# A minibinder against a Thermoactinomycetaceae MarR family regulator

The starting design is a 92-residue helical minibinder, and its target is a DNA-binding MarR family transcriptional regulator.

Target: MSERQQLIDELEQAFRQVFRQWKKEIHDVMGKGVNRGQFVILRHLYTHGPQRASALSTEFDVSNSHITQLSDQLVKKEWIERRRSQEDKRVVEMMITATGIEAVEAIEKKRLEYFRHKFDSFTTEEINALLHLIRKADGDPQTERGKTRGTS

Starting design: MSARDFRRLLAAMAALFVRLTREVVRSRGIRLSPEVREFMEVLYDFFRGRDTARRVNRALRRVKRERRRRGLSSEAAEVVDELEDAYDLFLM

Predicted structure:
Amino acid sequence: MSERQQLIDELEQAFRQVFRQWKKEIHDVMGKGVNRGQFVILRHLYTHGPQRASALSTEFDVSNSHITQLSDQLVKKEWIERRRSQEDKRVVEMMITATGIEAVEAIEKKRLEYFRHKFDSFTTEEINALLHLIRKADGDPQTERGKTRGTS
Amino acid sequence: MSARDFRRLLAAMAALFVRLTREVVRSRGIRLSPEVREFMEVLYDFFRGRDTARRVNRALRRVKRERRRRGLSSEAAEVVDELEDAYDLFLM
């Protein structure tokens, strides 16, 4: 294995370690009263408005019974409610409540504060350097290696 | 840094991780099924804003069905688990 490949392996492992650590920590920060499934449904309703259970089941690729279980938990918290559709009163939709909106926004604020804290030790220059490298890696090869790497 | 700016940074980091994972898979000769390869590609596009969570969820469901029915090698399973962790972090 080449030295370059060893560095790529190490970088991949470093990203894995960081993502595992951040996932664990943000789960702790966000989480005692809300699990991931509940939050994903709640945020979806926050973003997209009222949805029927079958639409959520398709969107998240989970059974209707699991959607019903998660939704019942959110209804119990008064974060969502079930209402007849204004367009077709035979259809029951789930929609976020004012209390649910406050909950989503509070959770998003905690998430942002957590990530701001993770970057507190970095200078602006370090953040810019990281962004530059990520954009370079993401922007595939308009910069074919000899072709757009100018002389320094 | 705004919440939108941070979400973009996290997405860019996750996209880079998927690219690094593809390179590790290639260099180690890890065999991936078509389902796992599709999951990686859809996930990459999702982090770049070029695909949807719905498409990621569908691709991941196909991988999980394959895992139940035929199994995955330990190396492929680890790839799937780590990619799923990055996706979960972004969603939370």

Binder helix 1 lies across an aromatic patch formed by target F15, F19, W22, F115 and F119. Helix 4 borders that patch and pairs its acidic side chains with target R16, R20, K23 and R36, while helix 3 meets the target around E59 and D61.

All structures and binding effects here are computer predictions, with no laboratory measurement behind them. Each candidate is built on and compared with the template, the best design so far. Changes always refer to binder residues.

## Helices 1 and 4 around the aromatic patch

The first candidate, with F6M, L16R, E78D and F90A, ranks lower than the starting design. Binder M6 touches target F115 but loses F119, and the shorter D78 gives up a salt bridge to target R16. Binder R16 keeps its contact with target F15 and adds A137, but places a charge against nonpolar surface, which may be costly.

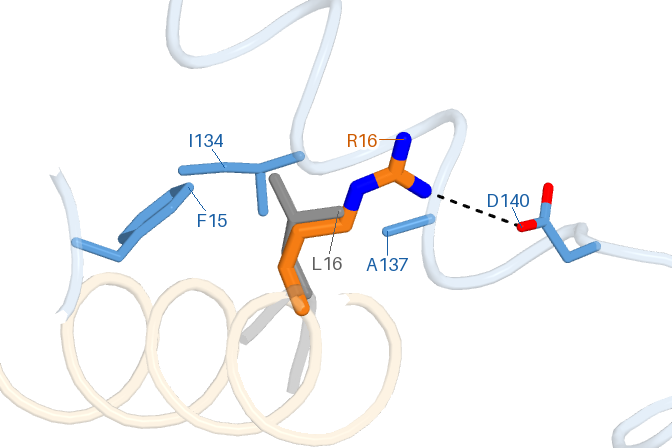
L16R near target F15, I134 and A137, with the old side chain gray, the new one orange and target residues blue. Only one of the repeated predictions is pictured each time, with dashes for its possible hydrogen bonds; a bond that most other predictions lack is treated as absent in the text.

With F6M, R48K, L89V and F90V, predicted binding is stronger. This time the flexible M6 nestles against target L112, F115, R116 and F119. Binder V89 keeps the leucine's contacts and adds target F115 and a backbone hydrogen bond to R111. On helix 2, K48 forms a salt bridge with target D138. No single change can take the credit, and all four become part of the template.

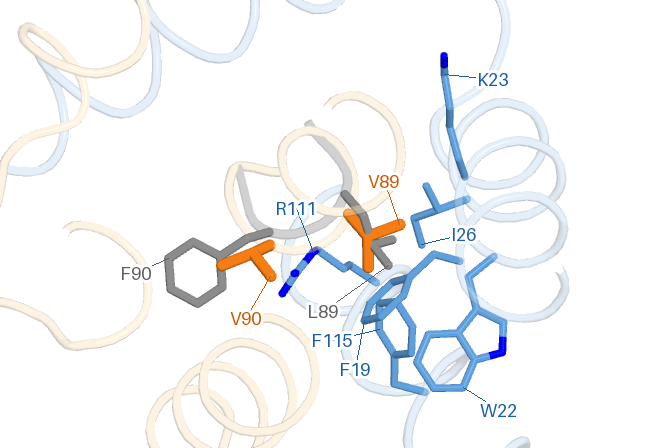
L89V and F90V near target F19, W22, R111 and F115.

K48Q, N57D, Y87H and V89T together come out behind in the prediction. Binder Q48 reduces the salt bridge with target D138 to a hydrogen bond, and T89 brings a hydroxyl among the aromatic rings. Binder D57 and H87 both form polar contacts with target R36, apparently without compensating.

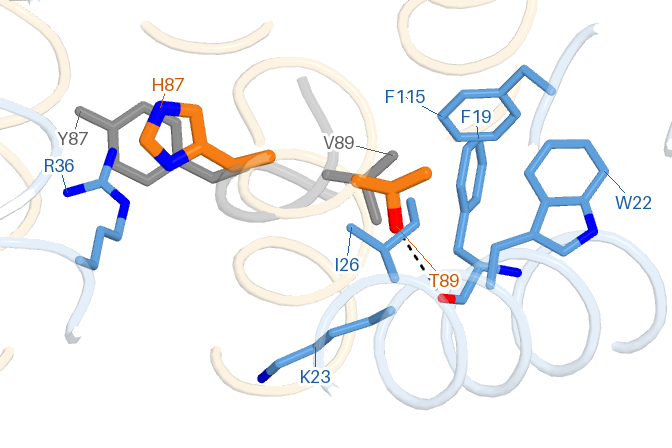
V89T and Y87H near target F19, W22, R36 and F115.

The candidate carrying S2T, L10E, Y87D and D88A ranks far lower. Binder E10 pairs with target R111 but leaves W22, while A88 cannot keep the salt bridges to target K23 and R36. The binder shifts position, plausibly because it loses both nonpolar and charged anchoring.

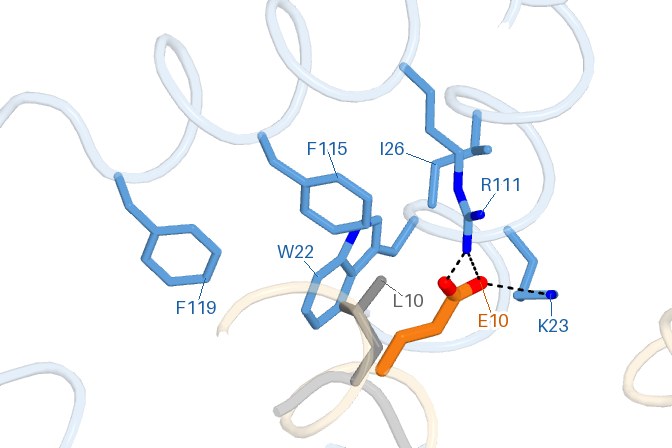
L10E near target W22, R111 and F115.

## Along helix 1

Predicted binding is much weaker with R7T, A14L, N57D and E78D. Binder T7 loses the salt bridge to target E108, and D57 loses a hydrogen bond to the backbone of target F60. The bulkier L14 still meets only target F19 and may crowd it, since binder A86 loses contact with that ring.

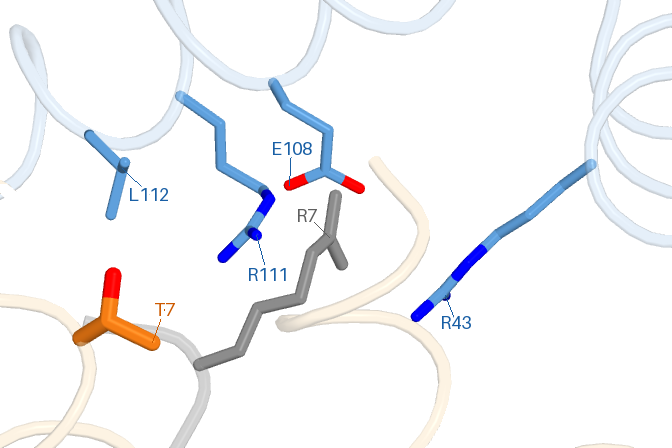
R7T near target R43, E108, R111 and L112.

M13E, F17Y, R61W and V89L leave the next candidate far behind in the prediction. It has no reliably placed complex, so its contacts cannot be read. In the template, M13 lies against target F15, W22, F119 and L130, where burying a glutamate is likely to be expensive. Tryptophan also cannot reproduce binder R61's salt bridge with target D61.

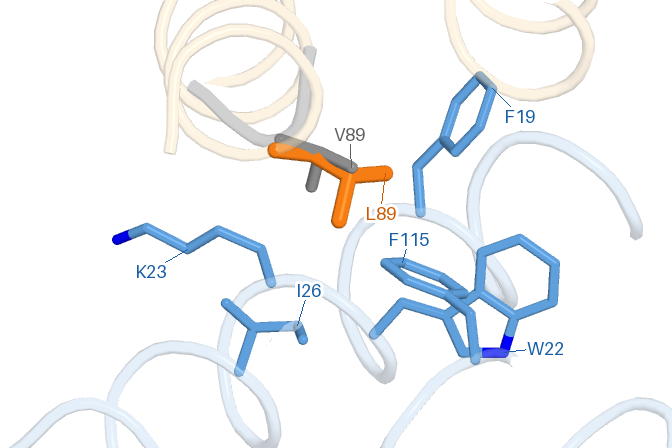
V89L near target F19, W22, K23 and F115.

A candidate with A3P, F17Y, V24I and R54H ranks lower. Binder Y17 touches the same target residues as the phenylalanine (E12, F15, R16 and F19), and P3 and I24 also keep their partners. Elsewhere, binder M13 loses target F119 and S27 no longer rests against target Q5. These modest differences give no clear cause.

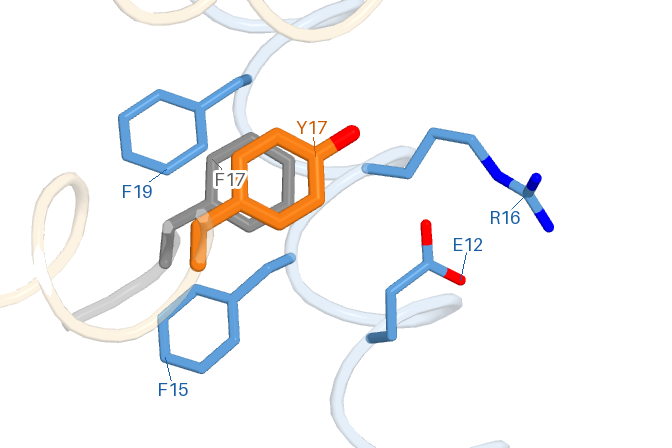
F17Y near target E12, F15, R16 and F19.

L16M, F17D, V24W and R54H make predicted binding much weaker. Binder D17 gains a salt bridge to target K23 but abandons E12, F15 and R16, and the large W24 loses the valine's fit against target D9 and E12. An added charge pair seems a poor trade for that packing.

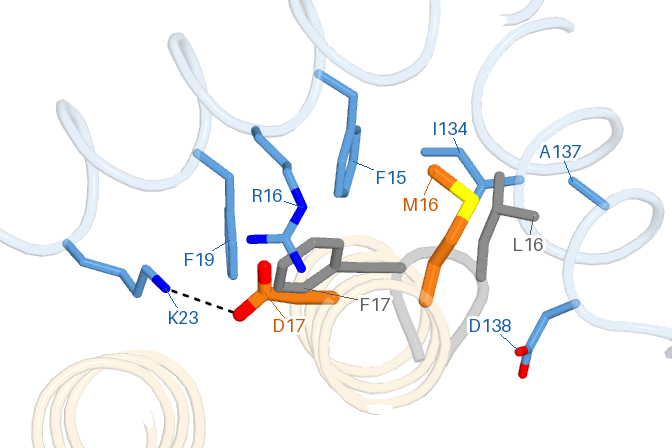
F17D and L16M near target F15, R16, F19 and K23.

With M6F, M13L, E23R and K48R, the ranking is about the same, and the template stays. Binder F6 matches the methionine's contacts, L13 trades target F119 for I134, and R48 still pairs with target D138. These sites appear to accept substitutes of similar chemistry.

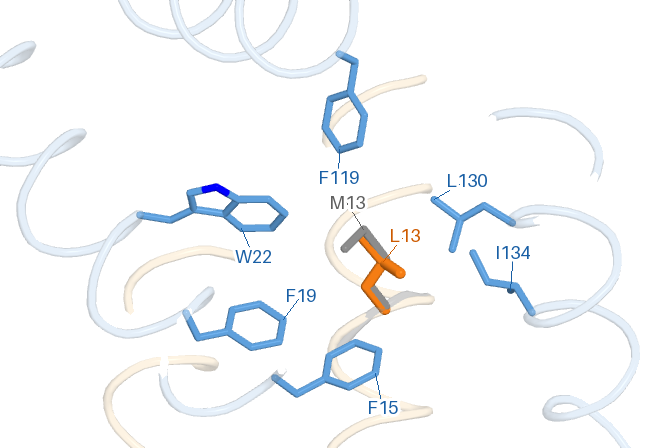
M13L near target F15, W22, F119, L130 and I134.

The combination of A3W, A12I, L16N and R28F ranks far lower. Binder W3 reaches target R111 as well as L112, but polar N16 lets go of target F15. The salt bridges from binder position 28 to target D9 and from binder R7 to target E108 also disappear. Extra bulk does not seem to offset these losses.

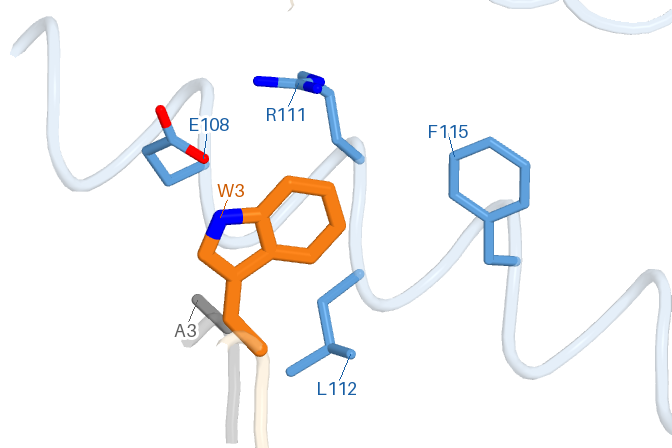
A3W near target E108, R111, L112 and F115.

## The edges of the interface

L16I, R19S, R31P and L91M come out level in the prediction and are not kept. Binder I16 stays on target F15 and extends to I134 and A137, whereas S19 drops the arginine's hydrogen bond to the A137 backbone. Binder M91 keeps the leucine's contacts, so gains and losses may simply balance.

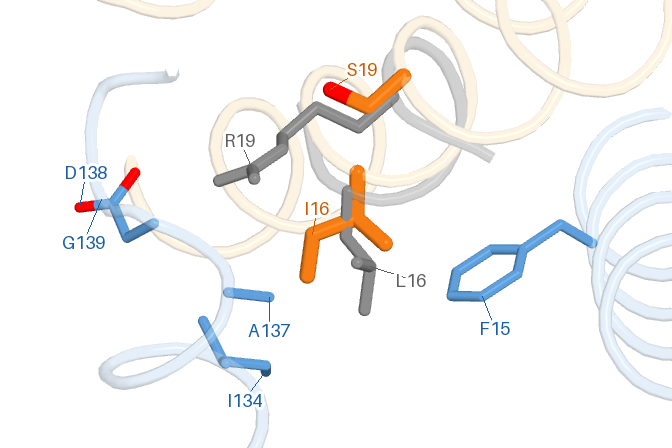
L16I and R19S near target F15, I134 and A137.

Predicted binding is essentially unchanged with R7Q, L10R, E78D and E84D, so the template stands. Binder Q7 loses target E108 but also escapes the like charges of R43 and R111, and D84 pairs with target R36. Unlike the earlier glutamate, R10 touches both target W22 and F115, probably through its long nonpolar stem, though its charge sits near R111.

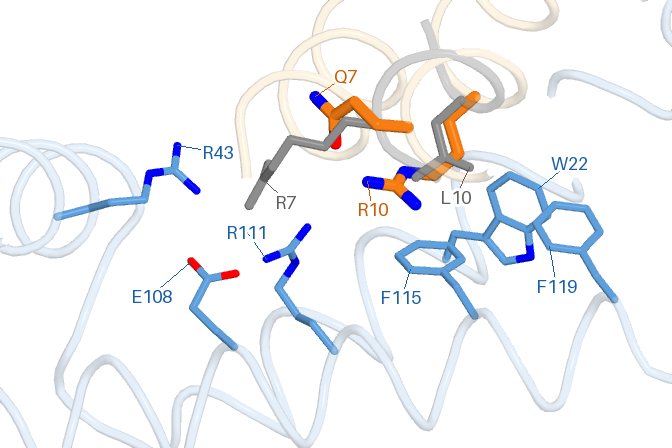
L10R and R7Q near target W22, E108, R111 and F115.

A3G, R28S, R58H and E84S also rank about even and are set aside. Binder G3 only grazes target L112, S28 loses the salt bridge to target D9, and H58 leaves target D61. These peripheral contacts look dispensable here.

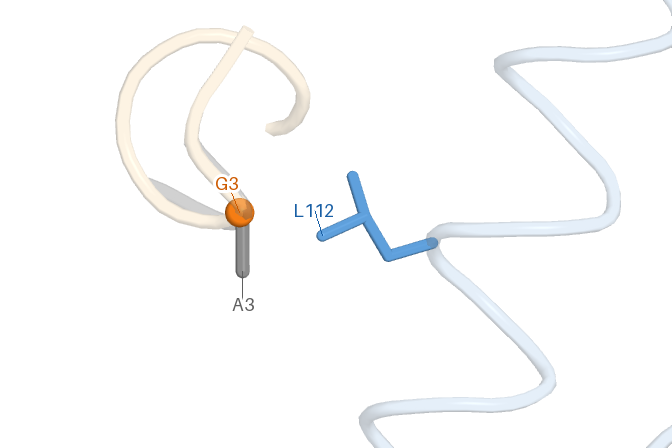
A3G beside target L112.

## Helices 3 and 4 and their charged partners

For R54I, E78K, A86E and D88N, predicted binding is much weaker. Binder I54 loses the hydrogen bond to the target T58 backbone, and N88 replaces salt bridges to target K23 and R36 with a hydrogen bond to R36. Binder K78 faces the like charge of target R16, while E86 puts an acid against target F19. Poorer chemical matching along helix 4 is a plausible cause.

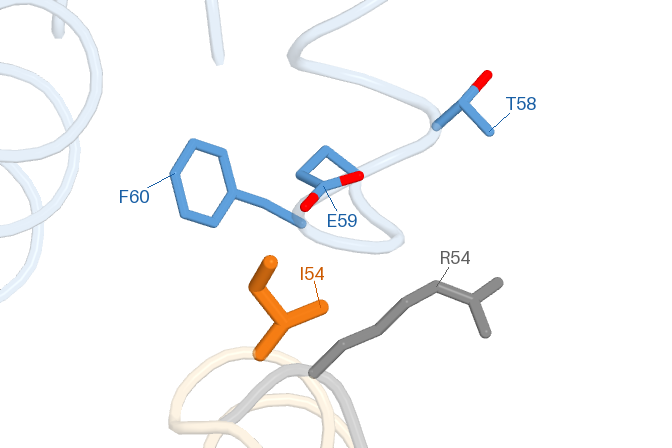
R54I near target T58, E59 and F60.

R19S, T52P, E82A and L91M come out ahead in the prediction and enter the template. Binder A82 still touches target R16, giving up that salt bridge but also a likely repulsion from target E12. Binder M91 adds packing against target R36. P52 has no stable target contact, but may shape the loop before helix 3, where R54 now also meets target F60 and D61. R19S and L91M appeared earlier in a level candidate, which hints at a role for T52P or E82A without isolating either.

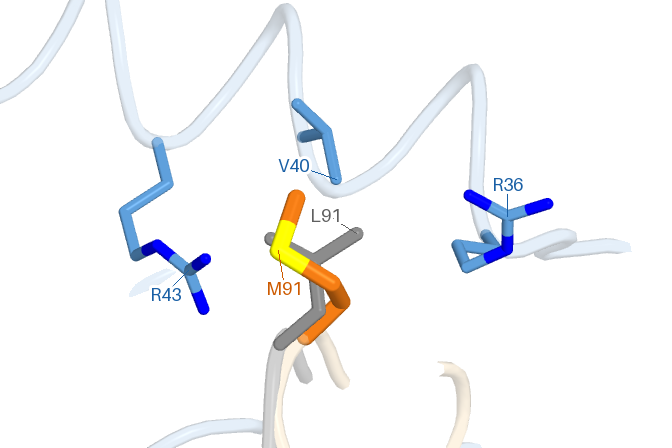
L91M near target R36, V40 and R43.

The candidate with S27Q, K48D, R54Y and D85S ranks lower. Binder D48 turns attraction to target D138 into repulsion, and S85 loses the salt bridge to target K23. Binder Y54 retains only target E59, while Q27 drops a hydrogen bond to target Q5. Any of these could contribute.

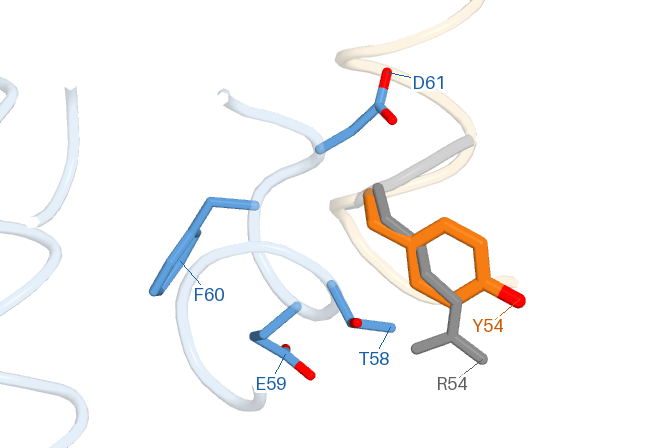
R54Y near target T58, E59, F60 and D61.

## The whole interface

The best design carries F6M, R19S, R48K, T52P, E82A, L89V, F90V and L91M. It ranks far higher than the starting design, and its interface is predicted with confidence.

Final design: MSARDMRRLLAAMAALFVSLTREVVRSRGIRLSPEVREFMEVLYDFFKGRDPARRVNRALRRVKRERRRRGLSSEAAEVVDALEDAYDVVMM

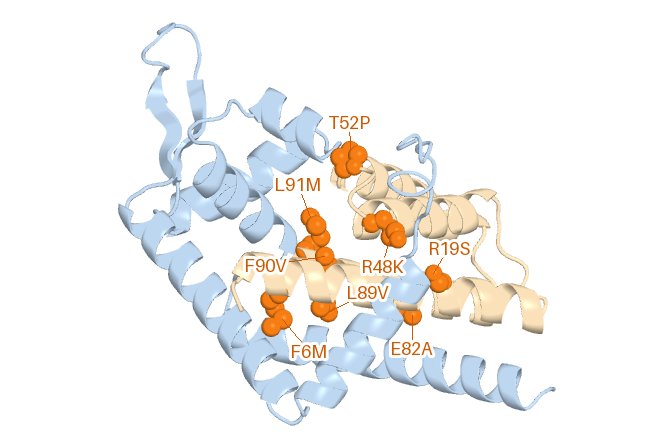
The final complex, with the target pale blue, the binder pale orange and the changed side chains as orange spheres.

Because the changes come in groups, preferences at single positions remain inferences. The predictions favor nonpolar coverage of the target's aromatic patch: methionine or phenylalanine at binder position 6, methionine or leucine at 13, leucine or isoleucine at 16, phenylalanine at 17 and valine at 89. Position 10 suits a side chain long and nonpolar enough to lie against target W22 and F115, and the small alanines at 14 and 86 fit beside target F19.

Around that core, they favor matched charges: aspartates at binder 85 and 88 for target K23 and R36, lysine or arginine at 48 for target D138, and arginines at 54 and 61 for the target's E59 to D61 stretch. Binder positions 19, 28, 58 and 84 appear more forgiving.

The predictions argue against acids at binder 10, 13, 17 or 86, polar side chains at 16, and removing the charge at 48 or 88. A new salt bridge is unlikely to pay if it costs packing on the aromatic patch.